# Design review: an antibody Fv against a plant serine endopeptidase inhibitor

The target was a small, cysteine-rich serine-type endopeptidase inhibitor from fabids, possibly one domain of a larger protein. Its binding site consisted mostly of loops, with a little helix and strand alongside.

Target sequence: MSSILLGINPSTAKICPQYCTDQAGYMTCPSSGNTQLSPSCNCCLAPAGCTLYRADGTSICTGT

Starting Fv: VH: QVQLVQSGAEVKKPGASVKVSCKASGYTSTNDDINWVRQAPRQGLEWMGMIRPYDGTTRYAQKFKDRVTMTRDTSTSTVYMELSSLRSEDTAVYYCARLDTGDDIPRLAYWGQGTLVTVSS VL: DIVMTQTPLSLSVTPGQPASISCRSSESLLESNGRNHLYWYLHKPGQPPQLLIYLASNRESGVPDRFSGSGSGTDFTLKISRVEAEDVGVYYCMQIIQTPYTFGGGTKVEIK

All structures and all shifts in binding came from computation, not from experiment. Binder residues are marked HC (heavy chain) or LC (light chain), and unmarked residues belong to the target. Numbering is sequential along each chain and follows no antibody scheme.

The site centred on the loop from K14 to Q23, joined by N42 to C44, R54 and T64. Each step made one or more swaps in the parent sequence, the best design up to that point.

## The loop from P17 to Q23

Step 1, HC G102S + LC I97L, made the modelled interaction stronger. In CDR-L3, isoleucine had only grazed I15 through Q18, whereas leucine settled against P17. In CDR-H3, serine stayed as marginal to Q23 as glycine had been. A better nonpolar fit to the proline ring was a plausible cause, though the swaps were not separated. Both were carried forward.

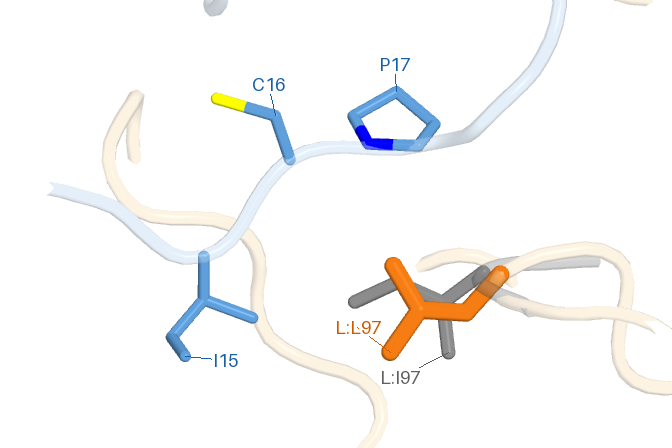
LC I97L beside target I15, C16 and P17, with the old side chain gray, the new one orange and target residues blue. Each close-up shows one of several predicted models, with close polar atoms joined by dashes; some don't hold up in repeat predictions, and the text doesn't count them.

With HC D32E + HC T101A + LC T99Y, step 2 strengthened the modelled interaction again. HC A101 kept the packing against Y19 and T21 and the backbone hydrogen bond to T21, but lacked threonine's bond to the D22 backbone. LC Y99 lay against Q18, where threonine had made hydrogen bonds. In CDR-H1, HC E32 still held a negative charge near D22. These contacts did not readily explain the gain. All three swaps entered the parent sequence.

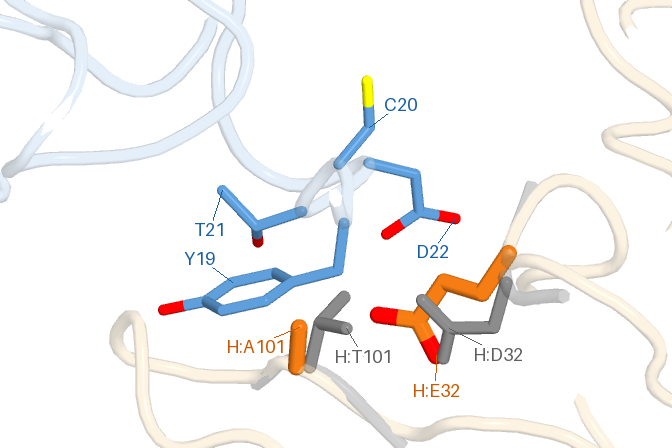
HC T101A and HC D32E with target Y19 through D22.

## CDR-L1 and the area around D22

The modelled interaction weakened in step 3, on introducing HC E32N + LC E31M + LC H37F. Asparagine removed the like charge beside D22, and phenylalanine preserved the contact with P17. Methionine, however, gave up glutamate's packing against P17 and C44 and only brushed I15, while neighbouring LC S32 lost its K14 contact and its backbone pairing with I15. A displaced CDR-L1 may have been responsible. The swaps were dropped.

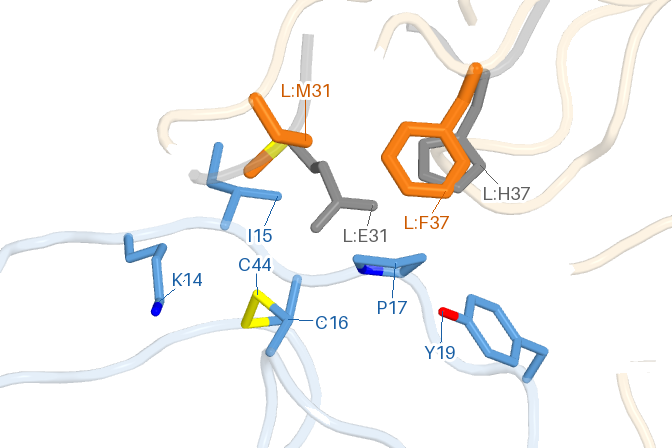
LC E31M and LC H37F with target K14 through P17, Y19 and C44.

Step 4 tried HC Y54K alone, and the modelled interaction grew stronger. This CDR-H2 tyrosine had made no lasting contact. Lysine formed a salt bridge with D22, and the close approach of like charges between HC E32 and D22 disappeared. A flexible, positive side chain appeared to suit this acidic spot, and it was retained.

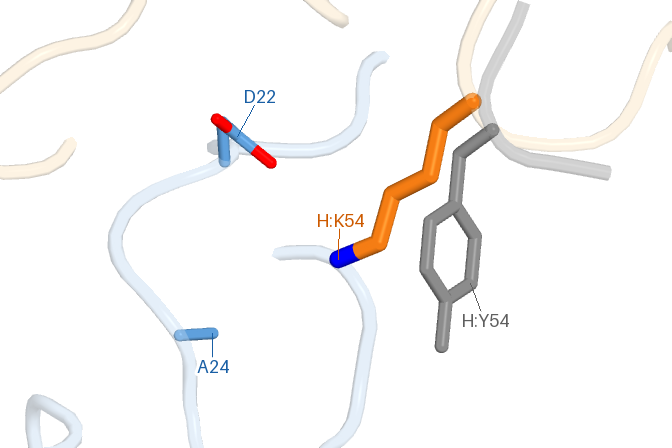
HC Y54K with target D22 and A24.

HC S102R, in step 5, left the modelled interaction about the same. Serine had skimmed T21 and Q23, and the longer arginine rested against Q23, but HC D104 lost its backbone hydrogen bond to Y19. These changes either cancelled or mattered little. The parent sequence kept serine.

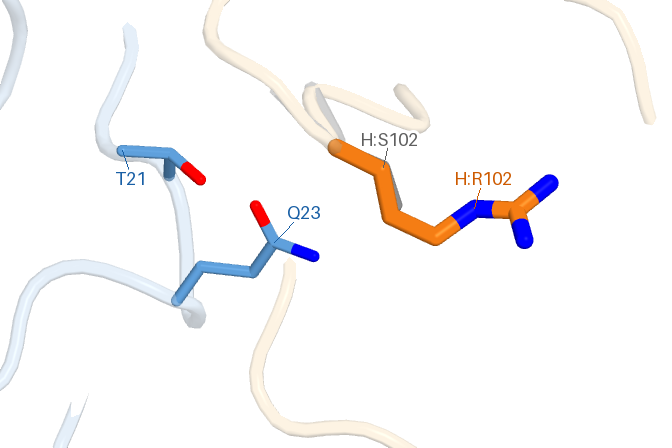
HC S102R with target T21 and Q23.

## Around Q18, Y19 and C20

Step 6 paired HC E32R + HC R52N and gave a weaker modelled interaction. HC R32 gained a salt bridge to D22. In CDR-H2, though, HC R52 had hydrogen-bonded to the Q18 backbone and lain against C20, and the short asparagine did neither. LC N33 also lost its hydrogen bond to T64. Another positive charge at D22 apparently could not cover these losses, and neither swap was kept.

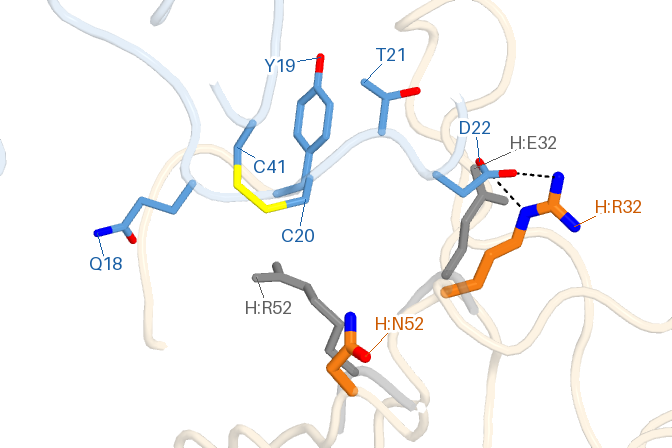
HC R52N and HC E32R with target Q18 through D22 and C41.

Tested by itself in step 7, LC H37F made no appreciable difference to the modelled interaction. Phenylalanine covered P17 as histidine had and also reached Y19, while the bond from LC N33 to T64 and the backbone bond from HC D104 to Y19 lapsed. Either ring seemed acceptable, which pointed to the other swaps as the trouble in step 3. Histidine stayed.

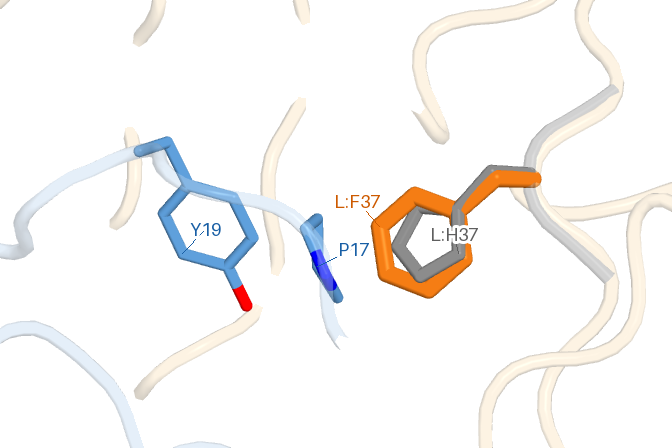
LC H37F with target P17 and Y19.

## CDR-H3 at T21, Q23 and R54

Step 8 combined HC A101Y + HC D103S + LC E31M, and the modelled interaction became much weaker. No reliable pose emerged, so the new contacts were unknown. In the parent sequence, HC A101 sat against Y19 and T21, HC D103 formed a salt bridge with R54, and LC E31 lay on P17 and C44. Crowding by tyrosine, loss of the charge pair and a disturbed CDR-L1 were all possible causes. The set was discarded.

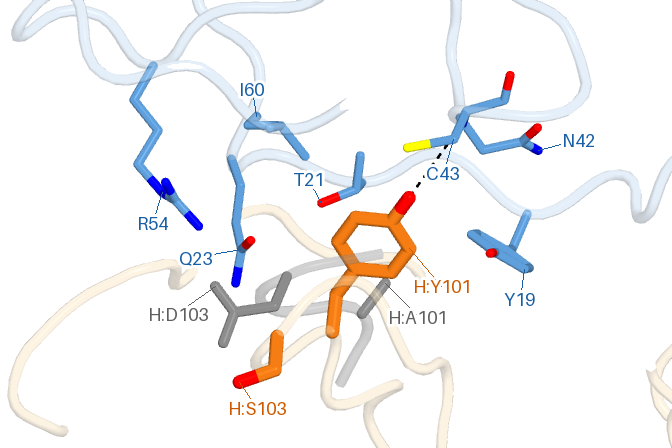
HC A101Y and HC D103S with target residues including Y19, T21, Q23 and R54.

HC S102Y + HC D103Q weakened the modelled interaction in step 9 and were not adopted. Tyrosine added packing against Q23. Glutamine preserved the backbone hydrogen bond to Q23 but, being neutral, lost the salt bridge with R54; the bond from LC N33 to T64 went too. Since that bond had been dispensable in step 7, the missing charge was the likelier cause.

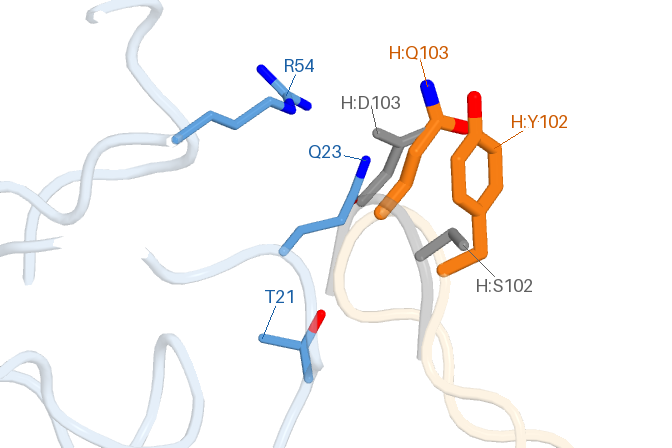
HC D103Q and HC S102Y with target T21, Q23 and R54.

Step 10 brought HC R52I + HC D103P + LC S32V and a far weaker modelled interaction. Isoleucine made neither of arginine's contacts with Q18 and C20. Proline lost the links to R54 and Q23, its backbone bonding to T21 instead. Valine retained the K14 contact and backbone pairing with I15, but had no hydroxyl for serine's side-chain bond to that backbone. With polar contacts lost in three loops, no single swap could be blamed, and none was kept.

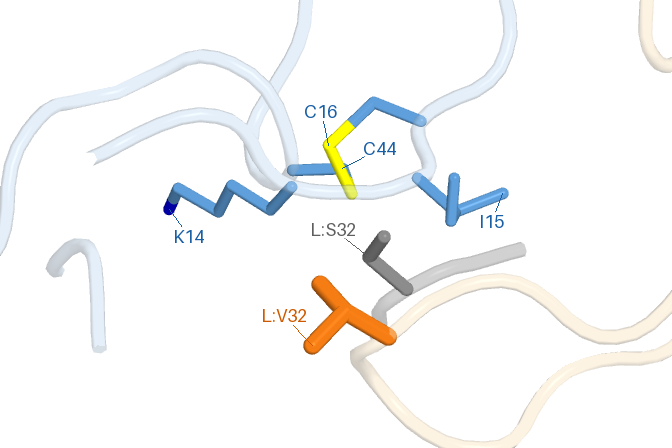
LC S32V with target K14, I15, C16 and C44.

## CDR-H2 and CDR-H3 along the central loop

In step 11, HC R52T alone sharply weakened the modelled interaction. Threonine reached neither Q18 nor C20, and CDR-H3 lost the backbone hydrogen bonds from HC A101 to T21 and from HC D104 to Y19. A new backbone bond between LC L97 and Q18 did not compensate. The long arginine, which stayed, probably helped position the target loop for CDR-H3.

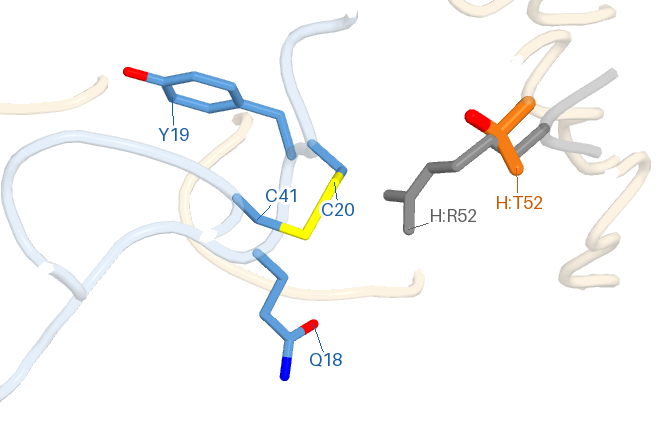
HC R52T with target Q18, Y19, C20 and C41.

After HC R52F + HC R59N + HC A101T in step 12, the modelled interaction was also much weaker. Phenylalanine lay against C20 and D22 but could not donate a hydrogen bond to the Q18 backbone, and asparagine lost the bond HC R59 had made to Q18. Threonine still touched Y19 and T21, bonding to T21 through its side chain instead of its backbone. A looser hold on Q18 was a reasonable explanation. The parent sequence stood.

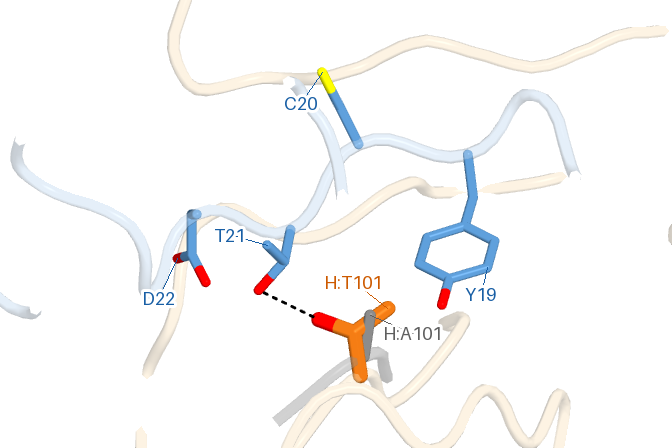
HC A101T with target Y19, C20, T21 and D22.

Step 13, HC K54Y + HC A101T + LC Y99I, yielded a weaker modelled interaction and was set aside. Restoring tyrosine removed the salt bridge to D22, the charge of HC E32 again sat close to that aspartate, and HC R52 lost its bond to Q18. Threonine added a hydrogen bond to T21, and isoleucine a backbone bond to Q18. The result fitted an undoing of the electrostatic gain of step 4.

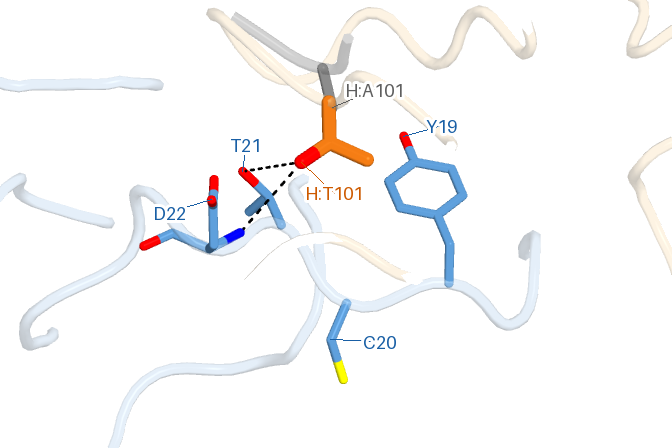
HC A101T beside the target stretch from Y19 to D22.

HC R59I + HC D104W greatly weakened the modelled interaction in step 14. Aspartate had nestled among Y19, N42 and C43, hydrogen-bonding to Y19 and the C43 backbone. Tryptophan spread across T21, Q23, N42, C43 and I60 without those bonds. Isoleucine lost the bond to Q18, and HC R52 and HC A101 lost their hydrogen bonds as well. Broad packing seemed a poor substitute for a compact polar fit, although the swaps were not tested separately. Both were dropped.

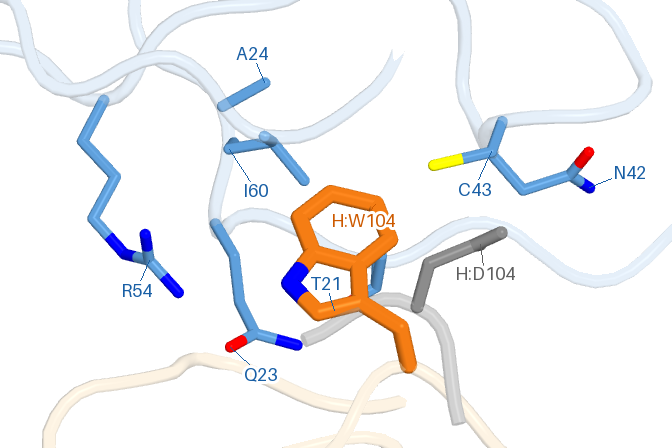
HC D104W with target residues including T21, Q23, N42, C43 and I60.

## Both chains at Q18 and Y19

Step 15 isolated LC Y99I, and the modelled interaction held roughly level. Isoleucine lay against Q18 as tyrosine had, adding a backbone hydrogen bond there and a contact with target L6. The extra contacts brought no clear benefit, so tyrosine remained. This also suggested that the HC swaps had caused the decline in step 13.

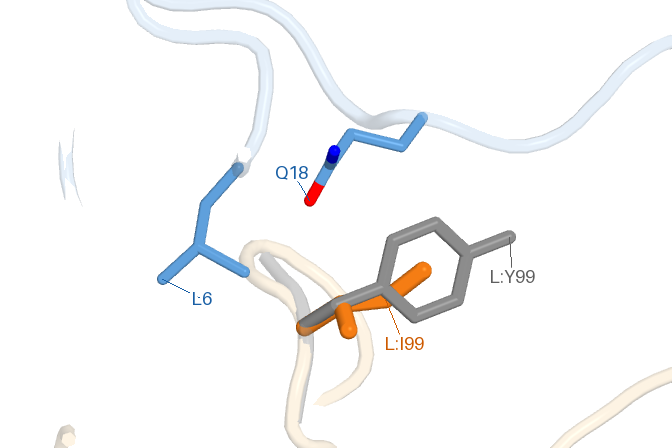
LC Y99I with target L6 and Q18, the old binder superimposed on the new pose.

With HC L99W + LC Y99T, step 16 produced a much weaker modelled interaction. Leucine had packed against Y19, yet the larger tryptophan hardly met it. Threonine regained its original hydrogen bonds to Q18. A poor fit of the bulky ring was plausible, but reversing a swap from step 2 could also have contributed. Neither was retained.

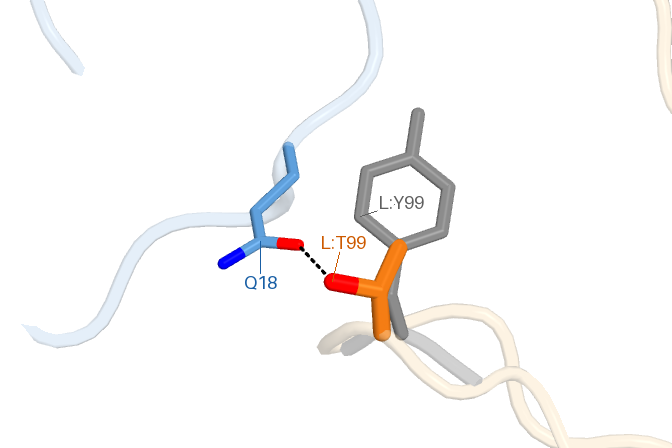
LC Y99T with target Q18.

HC R52W, in step 17, left the modelled interaction far weaker and was rejected. Tryptophan maintained the C20 contact but lost the hydrogen bond to the Q18 backbone. The backbone bonds from HC A101 to T21 and from HC D103 to Q23 also disappeared. Size alone did not appear to replace arginine's combination of reach, charge and hydrogen bonding.

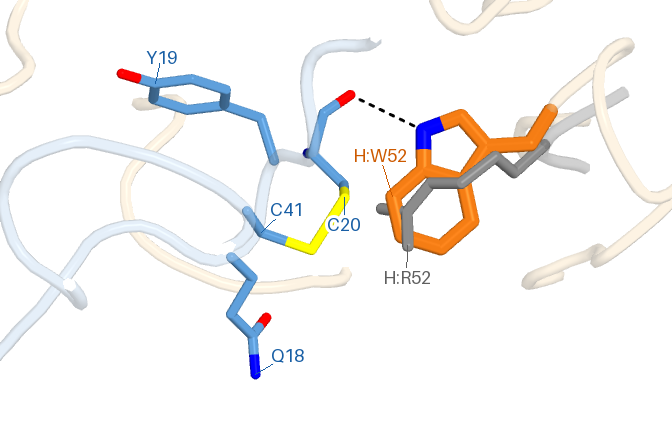
HC R52W with target Q18, Y19, C20 and C41.

## The whole interface

The best design was the parent sequence established in step 4, carrying HC D32E + HC Y54K + HC T101A + HC G102S + LC I97L + LC T99Y. Its modelled interaction was far stronger than that of the starting Fv, and its interface was predicted with confidence.

Final Fv: VH: QVQLVQSGAEVKKPGASVKVSCKASGYTSTNEDINWVRQAPRQGLEWMGMIRPKDGTTRYAQKFKDRVTMTRDTSTSTVYMELSSLRSEDTAVYYCARLDASDDIPRLAYWGQGTLVTVSS VL: DIVMTQTPLSLSVTPGQPASISCRSSESLLESNGRNHLYWYLHKPGQPPQLLIYLASNRESGVPDRFSGSGSGTDFTLKISRVEAEDVGVYYCMQILQYPYTFGGGTKVEIK

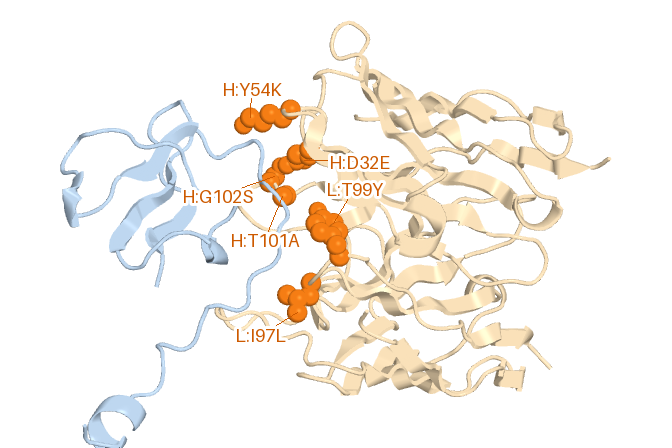
The final complex, with the target pale blue, the binder pale orange and side chains that differ from the start as orange spheres.

The predictions favored a binder that held the central loop with well-placed polar groups. Single swaps gave the clearest support to arginine at HC 52, reaching the Q18 backbone and C20, and lysine at HC 54, pairing with D22. Combined swaps suggested keeping HC R59 at Q18, HC D103 opposite R54, HC D104 between Y19 and C43, and LC E31 and LC S32 along K14 to P17.

For packing, the favored designs had modest nonpolar side chains: HC L99 and HC A101 on Y19, and LC L97 on P17. There was some freedom at HC 102, LC 37 and LC 99, which tolerated arginine, phenylalanine and isoleucine respectively. The predictions argued against replacing HC R52 and, less directly, against removing the CDR-H3 acids, putting methionine at LC 31, or placing large aromatic rings at HC 99, HC 101 or HC 104.